# Reworking a nanobody interface with a YciI-like protein

The target is a YciI-like protein from Neobacillus, possibly a single domain of it: MEQLYFLETAIPKKENWLQNMTEEEKAVMAQHFAYVNQLFSEGKIFFSGACTDGAMGIIIYQAESYESAFEMFQNDPLVKSGITNTDLHPFKAGHMQ

The starting binder is a 126-residue nanobody: QVQLVESGGGLVQPGGSLRLSCAASGSIGSITVMGWYRQAPGKQRELVAHIVNTGRTDYADSVKGRFTISRDNAKNTVYLQMNSLKPEDTAVYYCNENHVDYDGDTGYFEIVYTSWGQGTQVTVSS

The site was mostly helical, centered on target residues E24 to Q38, with L18, Q19, T52 and K80 around its edges. All three of the binder's CDR loops and part of its framework met this surface. Residues are numbered sequentially along each chain, without an antibody scheme, and swaps always refer to the binder. Every structure and outcome here was predicted by computer, and none was measured.

## CDR2 and the middle of CDR3

The first trial swapped R to T at position 56, D to N at position 58 and T to S at position 106. R56 and D58 had formed salt bridges with target E24 and K80 respectively, and T106 a backbone hydrogen bond with target Q19. Predicted binding was about unchanged, so the starting design stayed. T56 still touched target A27 and N58 met target P77. Both salt bridges went, but binder D61 paired with K80, perhaps compensating.

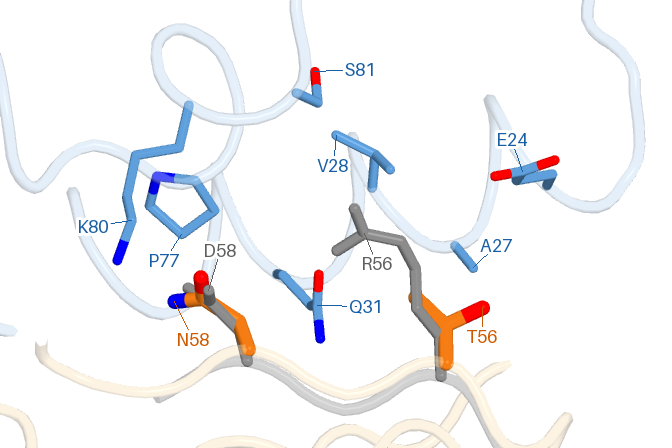
R to T at position 56 and D to N at position 58 near target E24, Q31 and K80, with old side chains gray, new ones orange and target residues blue. Each close-up shows one of several predicted models, with close polar atoms joined by dashes; some don't hold up in repeat predictions, and the text doesn't count them.

Next came H to Y at position 50, Y to F at position 102, G to S at position 107 and F to M at position 109. On the target, H50 had touched Q31, Y102 had met L18 and K26, G107 had grazed L18, and F109 had rested on M21, K26, M29 and F33. The variant ranked far lower. It had no reliable placement, so the cause could not be traced.

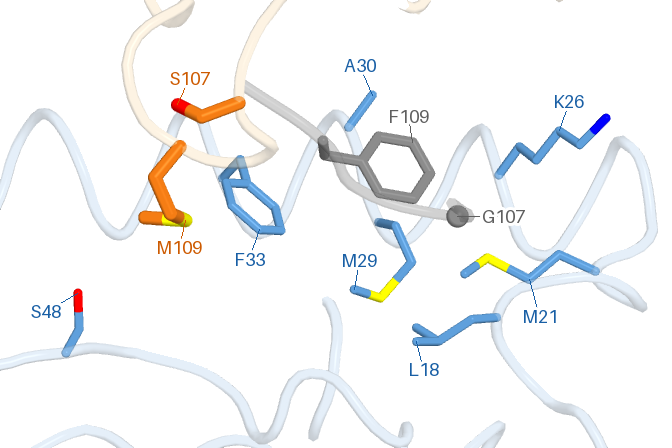
F to M at position 109 and G to S at position 107, overlaid on the earlier pose near target L18, M21 and F33.

Trial 3 paired D to N at position 58, the partner of target K80, with F to Q at position 109, over target M29 and F33. Predicted binding was much weaker, and no convincing complex formed. Giving up a charge pair and an aromatic ring together may have cost too much here.

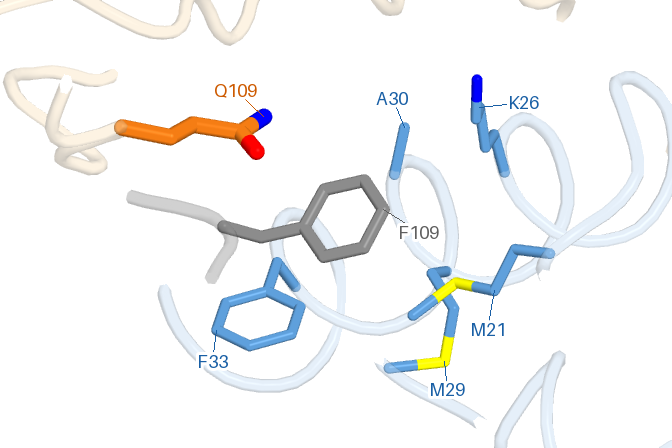
F to Q at position 109, overlaid on the earlier pose near target M29 and F33.

Trial 4 joined F to Q at position 109, on that same patch, with R to I at position 56, where arginine had spanned target E24, A27, V28 and Q31. The pair was expected to hurt badly. I56 lay against E24 and A27 without the salt bridge. Q109 left target M21 but kept M29 and F33, and hydrogen-bonded to the target backbone at K26 and A30. These bonds apparently did not offset the losses in this setting.

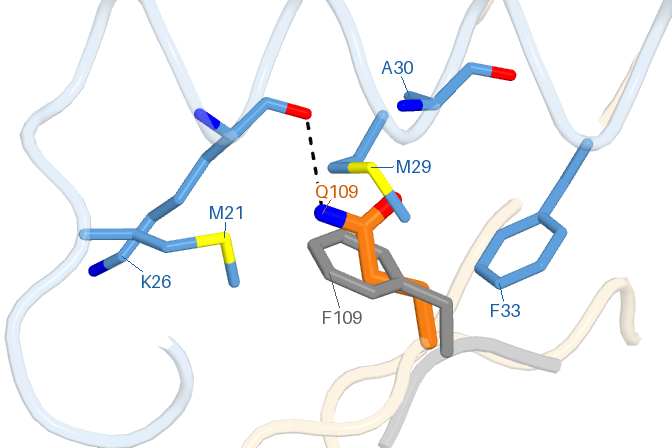
F to Q at position 109 beside target K26, M29, A30 and F33.

## CDR2 along the target helix

Trial 5 swapped T to S at position 54, which had only brushed target A27, and D to N at position 58, opposite target K80. Predicted binding was stronger, and this became the best design so far. S54 remained peripheral, while N58 replaced the salt bridge with a hydrogen bond. A neutral amide can accept a bond from lysine and is easier to strip of water than a carboxylate, though the serine may share the credit.

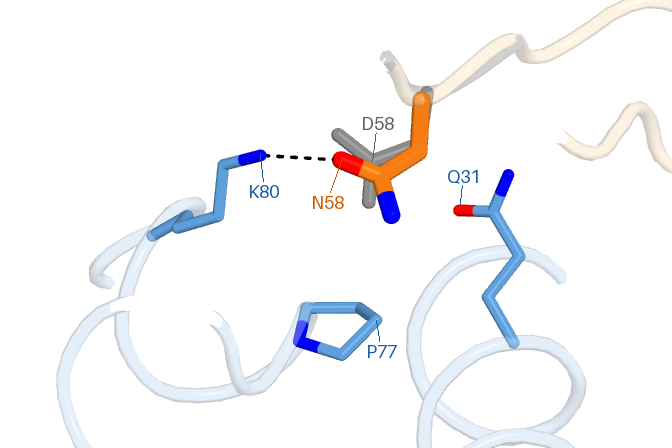
D to N at position 58 near target P77 and K80.

Trial 6 brought V to T at position 52, R to I at position 56 and F to Q at position 109. V52 had sat on target A27 and Q31, R56 had paired with target E24, and F109 had covered target M29 and F33. The design ranked lower. T52 kept valine's contacts, and I56 and Q109 behaved as in trial 4. N58 lost its bond to target K80, which binder D61 took up, so rearrangement there may have contributed.

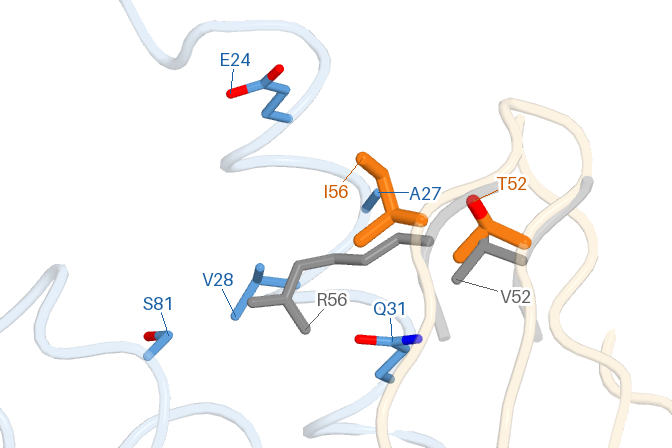
R to I at position 56 and V to T at position 52 near target E24, A27 and Q31.

## CDR3 and its neighbors

Trial 7 swapped Y to R at position 102, F to N at position 109 and I to K at position 111. The old residues had covered target K26, M29, F33 and N37. The set was predicted to be severely damaging, and the binder found no dependable position. Two new positive charges near K26 and the nonpolar F33 plausibly suited this surface poorly.

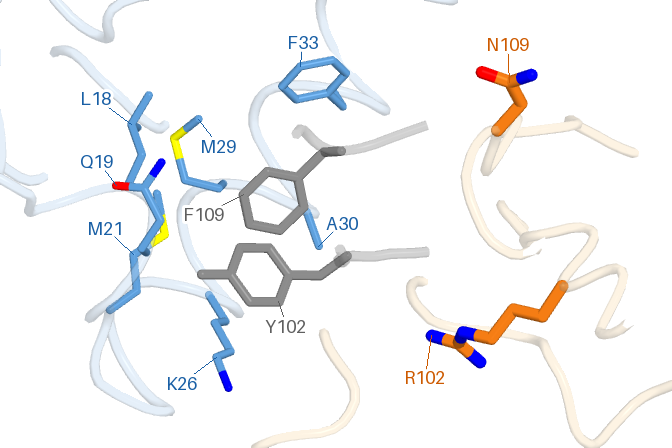
F to N at position 109 and Y to R at position 102, overlaid on the earlier pose near target K26, M29 and F33.

Trial 8 combined T to R at position 57, H to D at position 99 and F to Q at position 109. T57 had skimmed target Q31, H99 had no lasting contact, and F109 had lain across target M21, K26, M29 and F33. The combination was predicted to be advantageous and became the best design so far.

Q109 again bonded to the target backbone at K26 and A30. Binder Y108 regained contact with target L18 and a bond to the target's T52 backbone, while Y102 lost its bond to L18. R57 and D99 added no firm contacts. Since Q109 had also appeared in lower-ranked variants, its value probably depended on its surroundings, perhaps on how the loop was held.

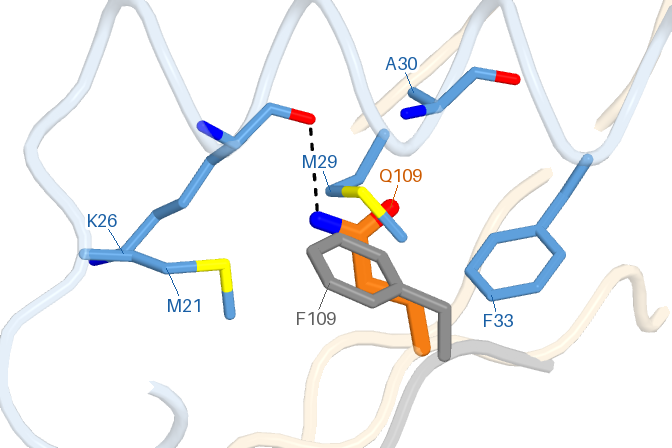
F to Q at position 109 among target M21, K26, A30 and F33.

Trial 9 swapped T to P at position 106 and G to L at position 107, both lightly touching target L18. Predicted binding was weaker. P106 settled on L18 and L107 on target T52, but binder Y108 lost its hold on both. The stiffer, bulkier turn seems to have displaced a more useful contact.

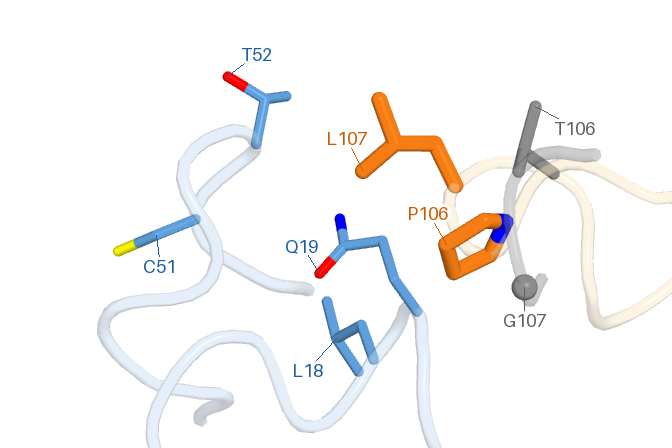
G to L at position 107 and T to P at position 106 near target L18 and T52, with the old binder overlaid on the new pose.

In trial 10 the swaps were Y to H at position 59, whose backbone had bonded to target K80, and N to I at position 98, against target A34. The design ranked far lower. I98 still met A34, but H59 and N58 both lost K80, and Q109 lost its bond to the target's K26 backbone. Despite new contacts elsewhere, releasing K80 was a plausible cost.

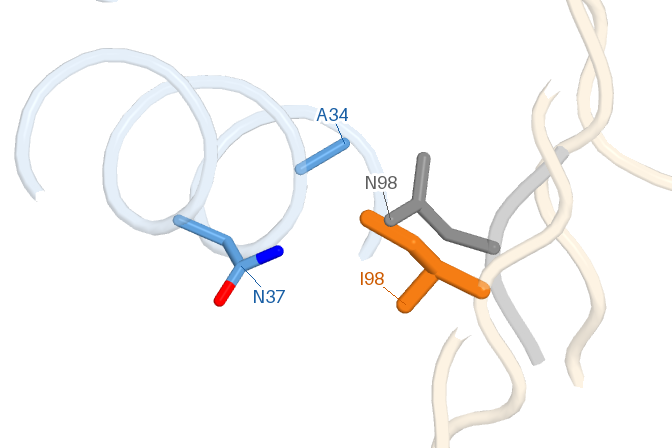
N to I at position 98 beside target A34 and N37.

## Around target A27 and Q31

Trial 11 swapped V to N at position 52, S to E at position 54, R to W at position 56 and Y to D at position 102. The first three had lined target E24 to Q31, and Y102 had leaned on target K26. The swaps were expected to hurt. N52 gained hydrogen bonds, W56 reached target P77 and K80, and D102 paired with K26. However, E54 sat near target E24, now without its arginine partner, and repulsion may have outweighed those gains.

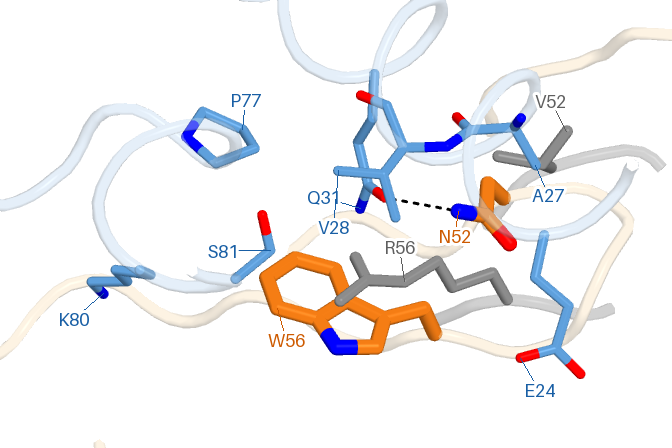
R to W at position 56 and V to N at position 52 near target A27, Q31 and P77.

Trial 12 tried R to K at position 56, N to P at position 98, T to I at position 106 and Y to L at position 108. On the target, these had respectively met E24 through Q31, touched A34, grazed Q19 and bridged L18 and T52. Predicted binding was far weaker, with no trustworthy pose. Proline may have distorted the base of CDR3, and leucine lacks tyrosine's hydroxyl.

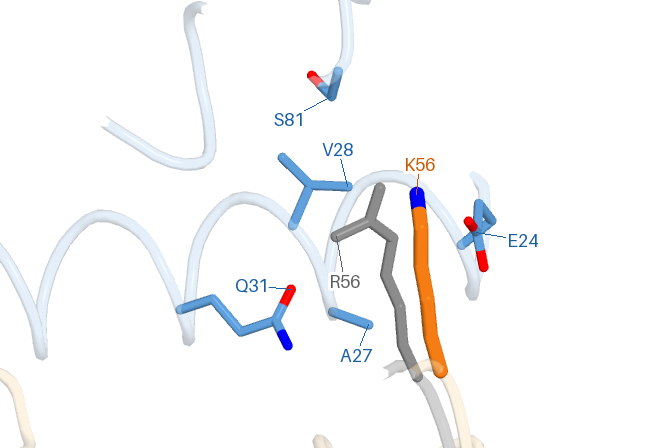
R to K at position 56, overlaid on the earlier pose near target E24 and Q31.

Trial 13 made two swaps: V to T at position 52, on target A27 and Q31, and V to D at position 100, on target A30. The variant ranked much lower and could not be placed with confidence. Threonine had preserved contacts in trial 6, so the likelier problem was aspartate's charge against a nonpolar alanine.

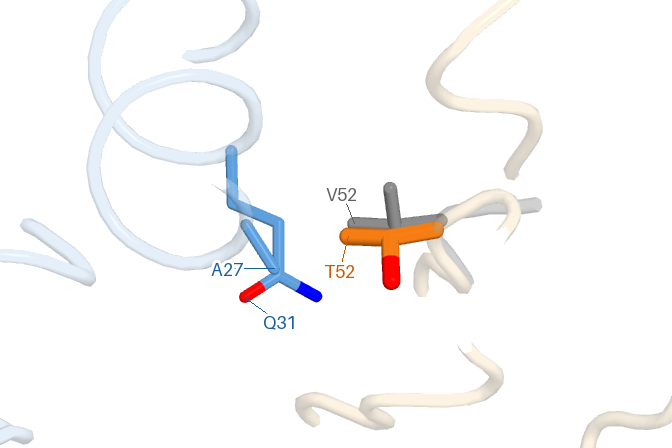
V to T at position 52, overlaid on the earlier pose near target A27 and Q31.

Trial 14 swapped I to H at position 51, R to H at position 56, G to S at position 107 and T to Y at position 114. R56 had spanned target E24 to Q31, and the others had only brushed target Q31, L18 and N37 respectively. The set was predicted to be strongly damaging. S107 engaged L18 and Y114 met N37, but H56 lost E24 and the backbone bond to Q31. Bonds to target K44 and K80 also vanished, suggesting that the binder had shifted.

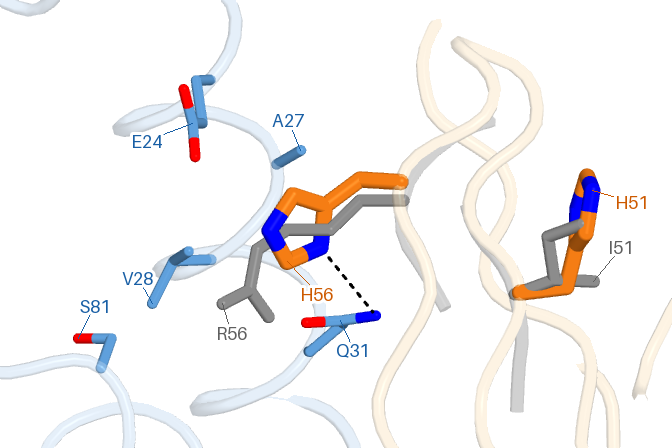
R to H at position 56 and I to H at position 51 near target A27, V28 and Q31.

## The rim and the CDR1–CDR2 face

Trial 15 changed S to G at position 54 and T to I at position 106, which had made glancing contact with target A27 and Q19 respectively. Predicted binding was much weaker, and no credible arrangement emerged. Such light contacts do not explain the drop, though loop shape might.

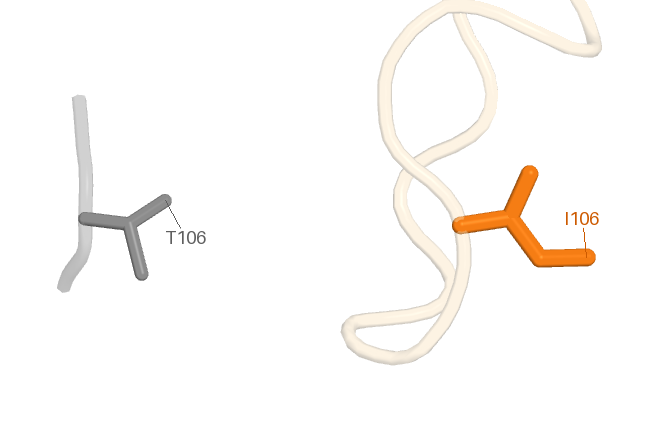
T to I at position 106, overlaid on the earlier pose, with no target residue close enough to draw.

Trial 16 swapped S to D at position 54, Y to E at position 59, Y to K at position 102 and Y to L at position 108. S54 had been near target A27, and the tyrosines had met target K80, K26 and L18 respectively. The design ranked far lower, its position uncertain. Losing three rings, and possibly setting like charges near target E24 and K26, could each have mattered.

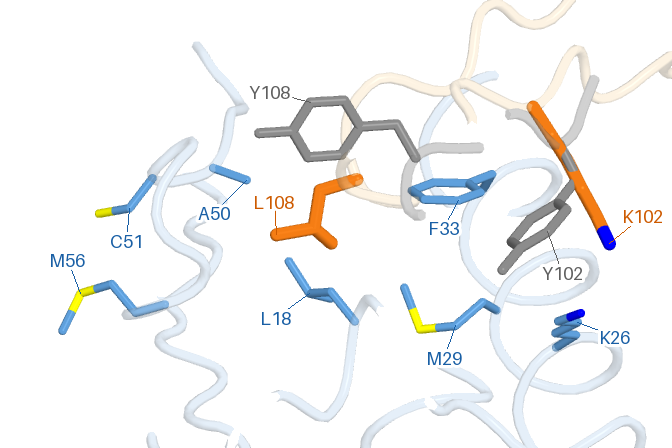
Y to L at position 108 and Y to K at position 102 near target L18, K26 and F33.

Trial 17 introduced V to M at position 52, R to G at position 56, Y to F at position 108 and I to V at position 111. The first pair had covered target A27 and Q31, Y108 had bonded to target T52, and I111 had met target F33 and N37. These swaps were expected to hurt greatly, and the model gave no reliable complex. Three of them removed atoms, possibly loosening both loops' grip.

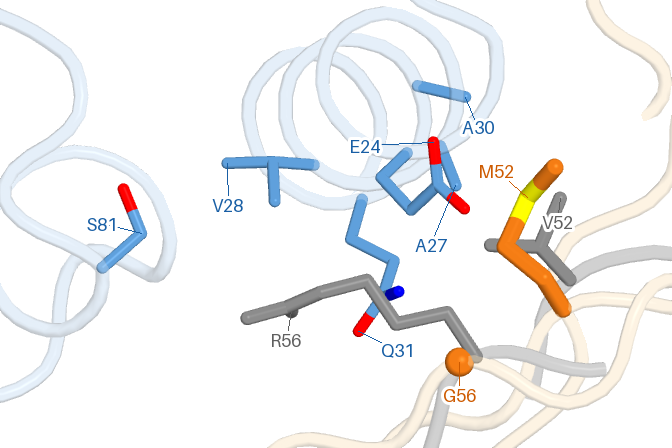
R to G at position 56 and V to M at position 52 near target A27 and Q31.

Trial 18 swapped S to D at position 30, M to R at position 34, V to T at position 52 and R to I at position 56. The first two had no steady target contact, V52 had touched target A27 and Q31, and R56 had paired with target E24. The design ranked higher and became the best design so far.

T52 and I56 made the same contacts as in trial 6, while D30 and R34 stayed off the target. Binder I31 gained contact with target K26 and A30, and N58 with target P77. This design differed from trial 6 only at positions 30, 34, 57 and 99, so residues with little or no contact probably helped indirectly.

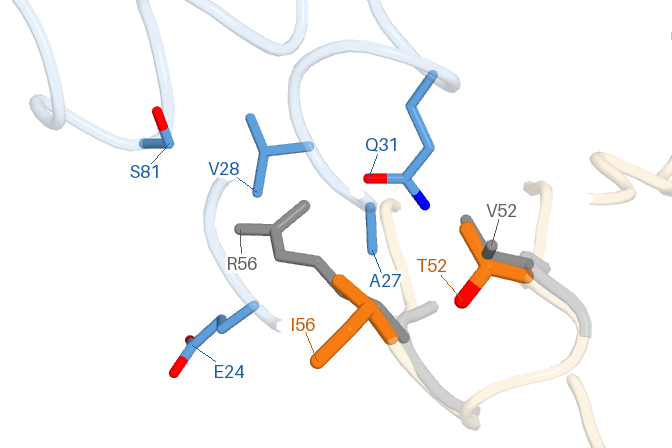
R to I at position 56 and V to T at position 52 beside target E24, A27, V28 and Q31.

## What the target wants

The best design overall carried the swaps from trials 5, 8 and 18, and ranked far higher than the start, with a confidently predicted interface: QVQLVESGGGLVQPGGSLRLSCAASGSIGDITVRGWYRQAPGKQRELVAHITNSGIRNYADSVKGRFTISRDNAKNTVYLQMNSLKPEDTAVYYCNENDVDYDGDTGYQEIVYTSWGQGTQVTVSS

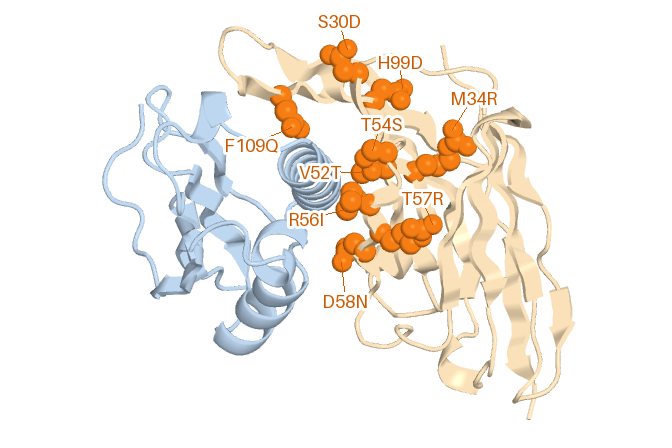
The final complex, with the target pale blue, the binder pale orange and side chains that differ from the start as orange spheres.

The predictions favor compact, uncharged side chains against target A27, A30 and A34, supplied by binder I31, V33, T52, I56, N98 and V100. The salt bridge from position 56 to target E24 appeared dispensable. At target K80, they favor an amide at position 58 and the backbone bond from Y59. Binder Y37, Q44 and W116 completed the framework contact with target Q38 and K44.

In CDR3, they favor tyrosines at positions 102 and 108, glycine at position 107, and isoleucine at position 111 against target F33. Glutamine at position 109 could bond to the target backbone while covering M29 and F33, but ranked well only alongside R57 and D99.

The predictions argue against acidic residues near target E24 or A30, bulk that displaces Y108, and stripping CDR3 of its tyrosines. Every trial changed several residues, so these preferences are inferences from combinations.